Mutations in a nanobody designed against a DUF3783 domain-containing protein

The target was a DUF3783 domain-containing protein from Thermococcaceae, or possibly one domain of it, with this sequence: MGKILLIGFSREEYKELKQLLKHELVCVPEYCKDWTVGSIVERKNLEGRCDWHLRKFIIMHNLTNEEIKNVIKLVKPRFKDVIFATTTPTSLTWRLEDLLQELIREDEYFKRRRFAKGPFLDIKF

The starting binder was a nanobody (VHH) with this sequence: EVQLVESGGRLVRTGGSLRLSCAASGLTEGLDLQSWFRQAPGKEREVVADIHLRRGSAWHADFVKGRFTISRDNAKNTVYLQMNSLKPEDTAVYYCARHSPLADKGLPHWGQGTQVTVSS

Predicted structure:
Amino acid sequence: MGKILLIGFSREEYKELKQLLKHELVCVPEYCKDWTVGSIVERKNLEGRCDWHLRKFIIMHNLTNEEIKNVIKLVKPRFKDVIFATTTPTSLTWRLEDLLQELIREDEYFKRRRFAKGPFLDIKF
Amino acid sequence: EVQLVESGGRLVRTGGSLRLSCAASGLTEGLDLQSWFRQAPGKEREVVADIHLRRGSAWHADFVKGRFTISRDNAKNTVYLQMNSLKPEDTAVYYCARHSPLADKGLPHWGQGTQVTVSS
Repeated sequence: MGKILLIGFSREEYKELKQLLKHELVCVPEYCKDWTVGSIVERKNLEGRCDWHLRKFIIMHNLTNEEIKNVIKLVKPRFKDVIFATTTPTSLTWRLEDLLQELIREDEYFKRRRFAKGPFLDIKF
Repeated sequence: EVQLVESGGRLVRTGGSLRLSCAASGLTEGLDLQSWFRQAPGKEREVVADIHLRRGSAWHADFVKGRFTISRDNAKNTVYLQMNSLKPEDTAVYYCARHSPLADKGLPHWGQGTQVTVSS
């Protein structure tokens, strides 16, 4: 029942992910931008490429906490700058594009927060 | 460190109303999702309601729809659960949880829970 939505991956990267992960992988095409996330996870036969976005997203639906940790563990060393997310009851009601924008904002926030606390700011003034 | 403190749980009669509060403190920026869960004795913990704190979008489980309302007061860093038309089946420990939409930013932060008991 669990699904993994992929956006920002080339055909070759998708093939790598299929060999790496056991879950159902859904390459989400651009025509789904205005669909609700819930509609996408329920759809059986999506066609098209998912490399239409400059950012890489892995959005996990109905995975257990252990499965989520394992996906991150397997994927993070092989692909740089991937945004990992899970669906929530609320986000399933959103348009895909709106979810992606929120995930980018969250990712940028955590990068800025970590950068501000990192080695570049070890010097106290 | 993030701390969540639930309050407002008590004994009420069937048909009564109750408002639960979940006050958050600590480094909560970026933790834009907050939820209410409940756990009755011998049952699994279940999500009751969910809210995105920045957008204000909310979701309520079907078994409470029309009776419970999740809301937020971002100035107080507090989330509420207004519970109306309470039934004995609503008896449970209610927990709030807060987390990031990003799956690699740690586990949810949980409160200690507040007991709601609905008598016949």

The site comprised a target helix bearing Glu102, Glu106, Tyr109 and Phe110, the stretch from Pro89 to Trp94, and a strand at Phe84 with Lys76 nearby. The binder's CDR1 loop lay against the helix, CDR2 covered Thr90 and Trp94, and CDR3 spanned helix and strand. Numbering is sequential along each chain and follows no antibody scheme. None of these binders was made or assayed; all structures and effects on binding are computed. Each design was compared with the working design, the best up to that point, and its mutations were carried forward only if it improved on it.

The first design combined D32Y, S100K, P101V and A103M, which were expected to hurt binding severely. Originally, the binder's Asp32 and Pro101 rested on the target's Glu106, Ser100 on its Phe110, and Ala103 on its Phe84 and Ala85. The variant could not be placed reliably on the target. Larger side chains may have crowded the interface, but no single mutation could be blamed.

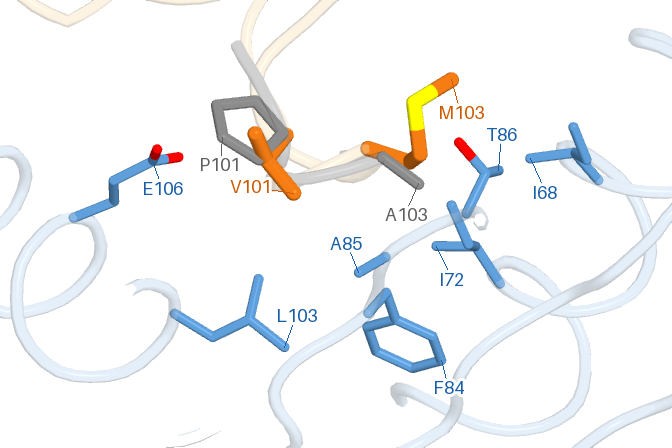
A103M and P101V near the target's Phe84, Ala85, Leu103 and Glu106, with old side chains gray, new ones orange and target residues blue. Each close-up shows one of several predicted models, with close polar atoms joined by dashes; the text follows the consensus of the predictions, so the two can differ.

P101L, made alone, was expected to help. Proline had touched only the target's Glu106, whereas leucine also reached its Trp94, Glu102 and Leu103 and formed a backbone hydrogen bond to Glu106. The gain probably came from covering a partly hydrophobic pocket, and perhaps from the backbone NH that proline lacks. This became the working design.

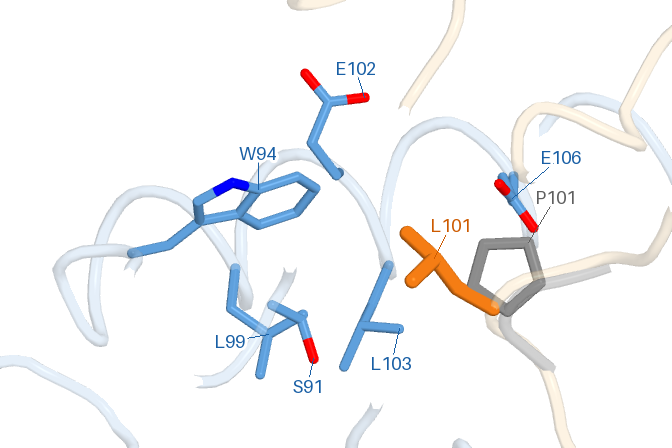
P101L among the target's Trp94, Leu99, Glu102, Leu103 and Glu106.

The next design paired D104E with K105V and was expected to help. Glutamate kept the salt bridge to the target's Lys76 and the contacts with Ile72 and Phe84, and its longer chain also lay along Lys76. Valine met the target's Phe110 as lysine had, offering the ring a compact, uncharged surface. Their separate contributions were unknown, and both were carried forward.

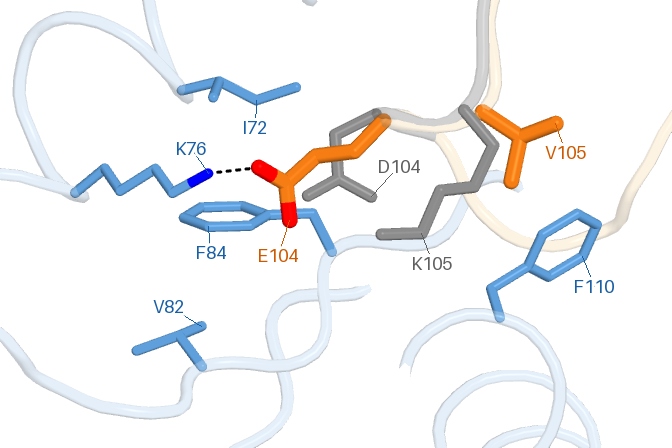
D104E and K105V with the target's Ile72, Lys76, Phe84 and Phe110.

D32N, together with the reversal E104D, was expected to help. The binder's Asp32 had sat near the target's Glu102 and Glu106, all negatively charged. Neutral asparagine removed that repulsion and hydrogen-bonded to Glu106, a plausible source of the gain. However, the restored Asp104 kept its salt bridge and added a backbone hydrogen bond with the target's Gly118, while the target's C-terminal tail, at Ile123 and Phe125, settled against the binder's framework. Credit could not be divided, and both mutations entered the working design.

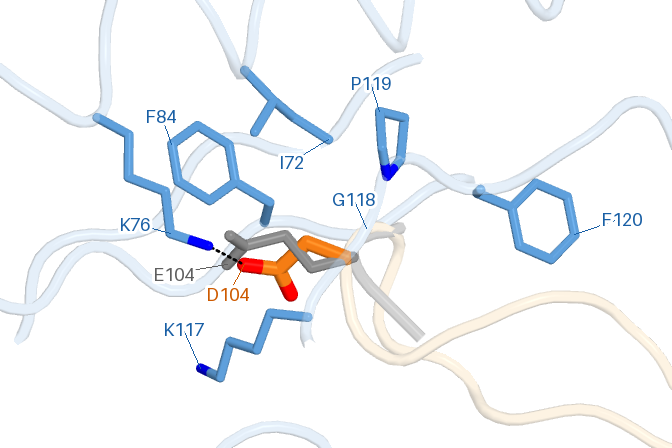
E104D with the target's Ile72, Lys76, Phe84 and Gly118.

A design carrying D50T, L101Y, A103L and L107Y was expected to hurt greatly. Threonine touched the target's Thr90 but lacked the hydrogen bond that aspartate had made there. The binder's Tyr101 added hydrogen bonds to the target's Thr90 and Trp94, the new leucine extended to the target's Ile68 and Thr86, and position 107 had no consistent partner before or after. The added contacts thus brought no net benefit, possibly because of the lost bond or the strain of fitting larger residues.

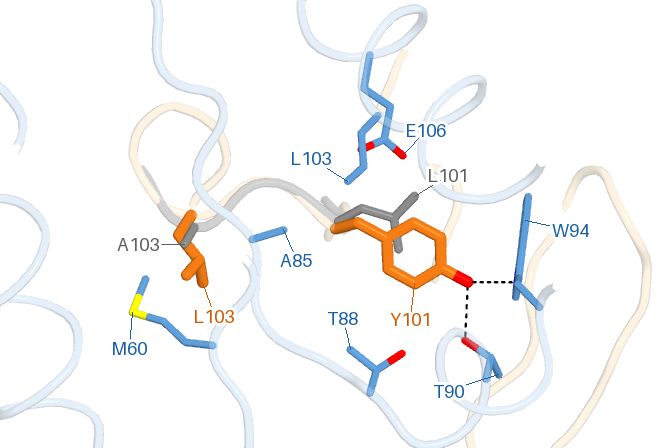
L101Y and A103L with the target's Ala85, Thr88, Thr90, Trp94 and Glu106.

On its own, L101V was expected to hurt. Valine retained the target's Leu103 and Glu106, including the backbone hydrogen bond, but fell short of Trp94, Leu99 and Glu102. This suggested that leucine's reach mattered beyond the simple removal of proline, and leucine stayed.

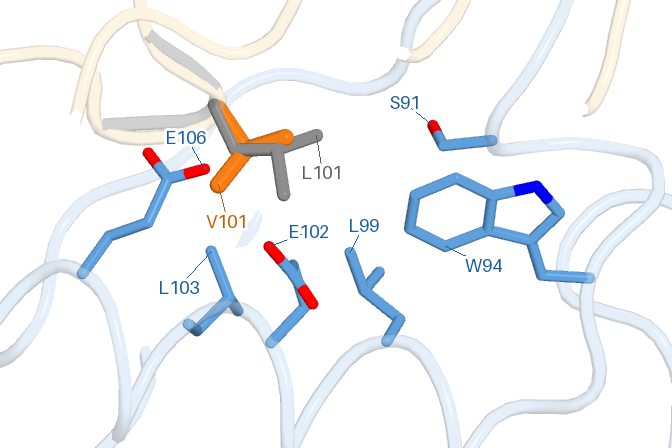
L101V among the target's Trp94, Leu99, Glu102, Leu103 and Glu106.

E29I with W59M was expected to make little difference. Isoleucine lay against the target's Tyr109 as glutamate had, and methionine preserved the contacts with its Pro89 and Thr90 while adding Thr93. Both positions appeared to tolerate another side chain covering the same surface, although opposing effects could have cancelled. Neither mutation was kept.

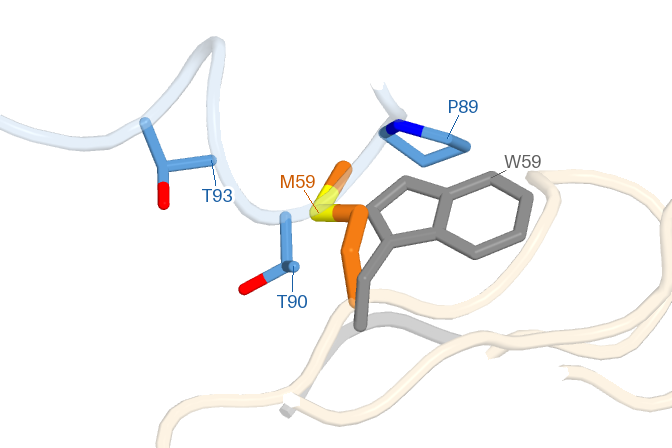
W59M beside the target's Pro89, Thr90 and Thr93.

The single mutation A58I was expected neither to help nor to hurt. Alanine and isoleucine each only grazed the target's Thr90, so the extra hydrophobic bulk apparently had nothing to cover. The working design was unchanged.

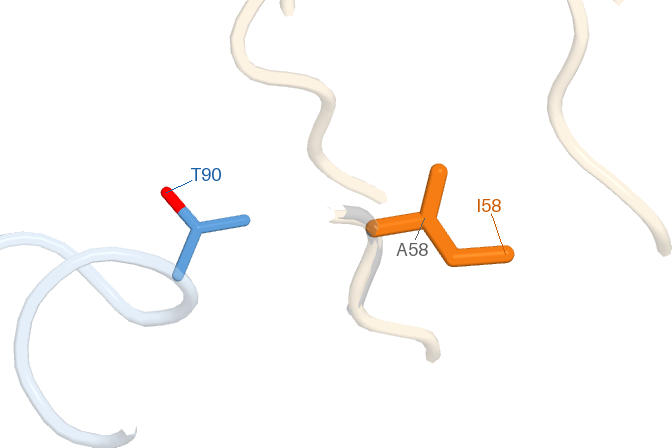
A58I near the target's Thr90.

Combining L101E and V105M was expected to hurt substantially. Methionine kept valine's contact with the target's Phe110. Glutamate still touched the target's Trp94 and Leu103, but lost Leu99 and Glu102 and brought a negative charge close to Glu106. An acid in a hydrophobic pocket with an acidic rim was the likelier cause, though it was not tried alone.

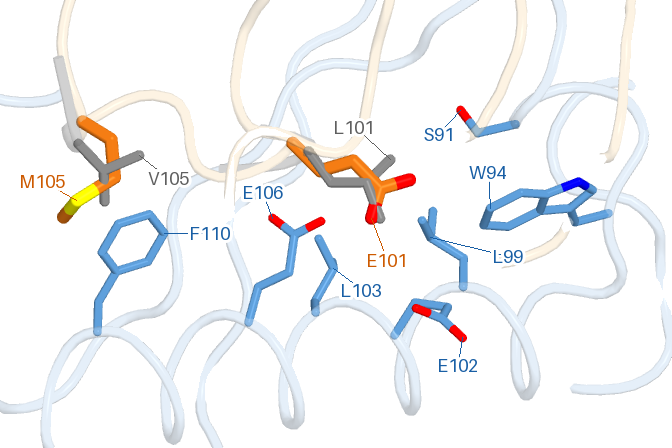
L101E and V105M with the target's Trp94, Leu103, Glu106 and Phe110.

For A97Y, binding was expected to stay about the same. Alanine had only brushed Ile123 in the target's tail, and tyrosine found no lasting partner. The binder's Phe37 and Val47 lost their contacts with the tail at no evident cost, suggesting that these contributed little. Alanine was retained.

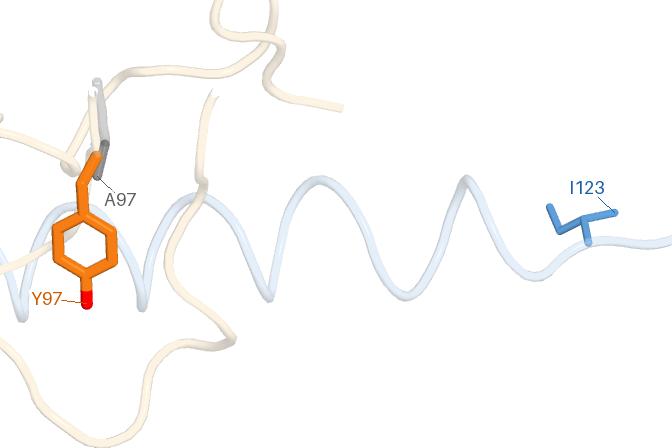
A97Y near the target's Ile123.

R54E, S100G, V105D and P108I together were expected to hurt badly. The binder's position 54 exchanged a salt bridge with the target's Glu102 for one with Arg105, and its Asp105 gained one with the target's Arg114 while remaining on Phe110. Glycine, however, gave up serine's hydrogen bond to the target's Glu106 and its contact with Phe110, and isoleucine lost proline's contacts with the target's Leu121 and Ile123. The binder's Asn32 also lost its bond to Glu106. These losses, perhaps with a more flexible CDR3, may have outweighed the new charge pairs.

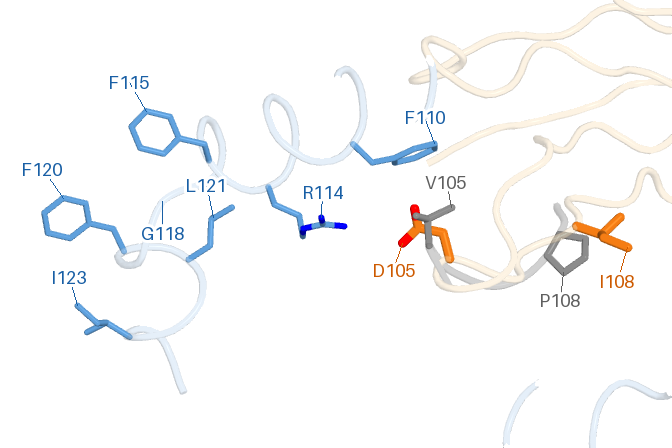
V105D and P108I with the target's Phe110, Arg114, Leu121 and Ile123.

Another design combined G30H, L33I, A58T and D104E, and was expected to help. In CDR1, histidine rested on the target's Tyr109 and isoleucine on its Thr88, where the earlier residues had made only glancing contact. Threonine remained at the margin of the target's Thr90. Glutamate kept the salt bridge to the target's Lys76 and again lay along it, but lost the backbone bond to Gly118. The binder also shifted on the target, and its Phe37 and Val47 left the tail. Closer CDR1 packing was a reasonable but unproven explanation, and all four mutations joined the working design.

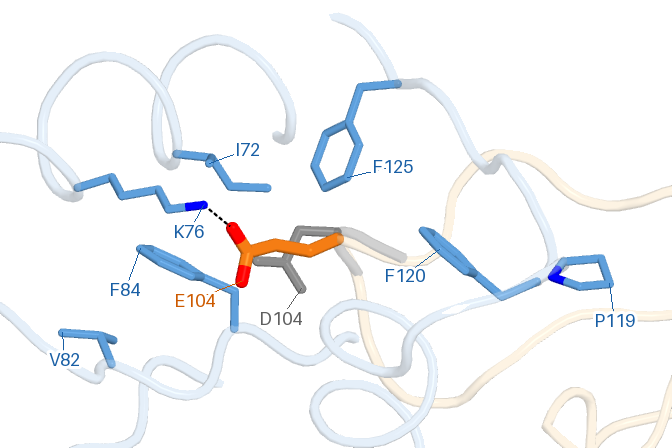
D104E with the target's Ile72, Lys76, Val82 and Phe84.

The set R54Y, W59N, A103L and G106F was expected to hurt severely. Tyrosine lost arginine's salt bridge to the target's Glu102 and made no stable contact, while asparagine touched the target's Pro89 but no longer Thr90. Leucine kept the backbone bond to the target's Phe84 but moved its packing from that residue to Ile68 and Thr86, and phenylalanine reached the target's Phe110. Either the weakened CDR2 contacts or crowding in CDR3 could have been responsible.

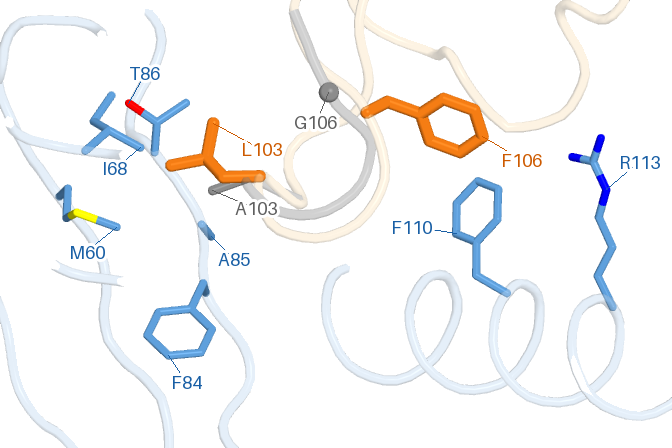
A103L and G106F with the target's Ile68, Phe84, Ala85, Thr86 and Phe110.

H99K was expected to have essentially no effect. Histidine had only skimmed the target's Thr88, and lysine stayed similarly loose beside Thr86, Thr87 and Thr88. Its positive charge formed no salt bridge, and the mutation was not kept.

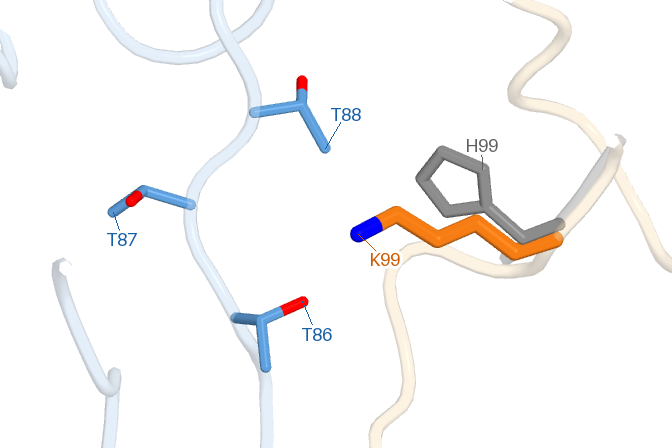
H99K near the target's Thr86, Thr87 and Thr88.

Pairing S57R with L101I was expected to hurt. Arginine still lay against the target's Trp94 but lost serine's hydrogen bond to it. Isoleucine kept the backbone bond that leucine now made with the target's Thr86 and touched Leu103 and Glu106, but did not reach Trp94. Both mutations loosened the hold on the same tryptophan, which may explain the decline.

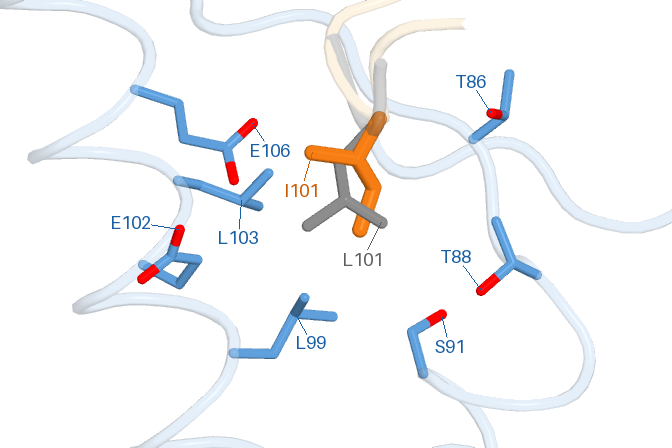
L101I with the target's Thr86, Leu99, Leu103 and Glu106.

D50I with L101D was expected to hurt greatly. The binder's Asp50 had hydrogen-bonded to the side chain and backbone of the target's Thr90, and its Leu101 had covered the target's Trp94 and Leu103. No dependable bound arrangement emerged, so the new contacts were unknown. A hydrophobic residue at a polar site and an acid at a hydrophobic one were both plausible liabilities.

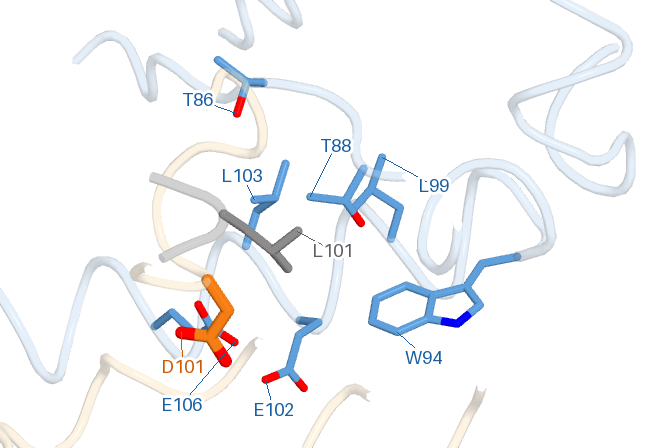
L101D, laid onto the earlier design's pose, with the target's Thr86, Trp94, Leu103 and Glu106.

A design with D50Y, L101I, V105A and L107R was expected to hurt markedly. Tyrosine exchanged aspartate's hydrogen bonds to the target's Thr90 for packing there and a bond to Trp94. The binder shifted, and its Glu29 and His30 came away from the target's Tyr109. Isoleucine did reach the target's Trp94 in this arrangement, while alanine and arginine preserved contacts with its Phe110 and Asn65, respectively. Filling the pocket was evidently not sufficient, and the bulky tyrosine may have displaced the binder.

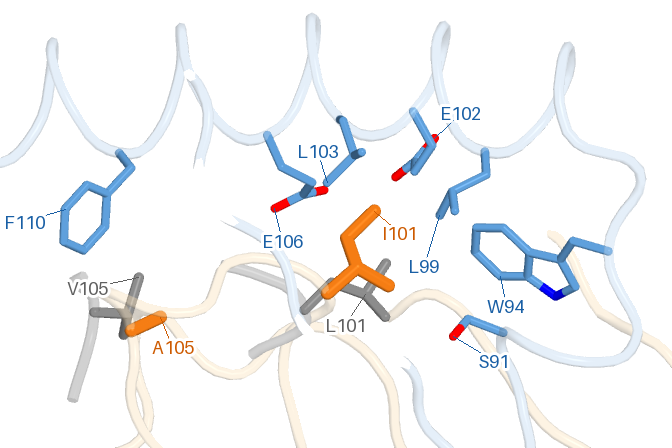
L101I and V105A with the target's Trp94, Leu99, Leu103, Glu106 and Phe110.

The best design overall differed from the start by G30H, D32N, L33I, A58T, P101L, D104E and K105V. Together these were expected to help greatly, and the interface was predicted with confidence. Its sequence was: EVQLVESGGRLVRTGGSLRLSCAASGLTEHLNIQSWFRQAPGKEREVVADIHLRRGSTWHADFVKGRFTISRDNAKNTVYLQMNSLKPEDTAVYYCARHSLLAEVGLPHWGQGTQVTVSS

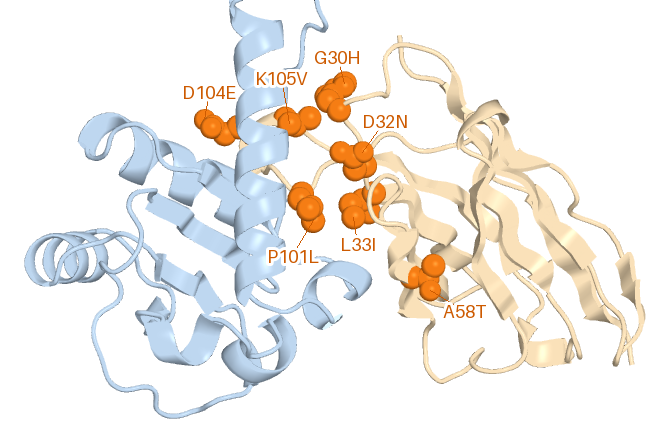
The whole final complex, with the target pale blue, the binder pale orange and side chains that differ from the start as orange spheres.

The predictions most clearly favored leucine at binder position 101, against the target's Trp94 and Leu103. Proline and valine were poorer in direct comparisons, and isoleucine, tyrosine and the acids appeared only in combinations that fared worse. Elsewhere in CDR3, the favored binder had Leu102 and Val105 on the target's Phe110, a small Ala103 paired with the target's strand at Phe84, and an acid at 104 for the target's Lys76, with no clear preference between aspartate and glutamate. In CDR2 it retained Asp50 and Ser57 as hydrogen-bonding partners for the target's Thr90 and Trp94, and Arg54 and Arg55 for the target's Glu102 and Asp98. In CDR1 it placed neutral Asn32 beside the target's Glu106, with His30 and Ile33 covering the target's Tyr109 and Thr88. Single mutations at binder positions 58, 97 and 99 changed little. On the weaker evidence of combined mutations, the predictions favored avoiding negative charge at 32 and 101, larger side chains at 103, and replacements of Asp50 that gave up its hydrogen bonds.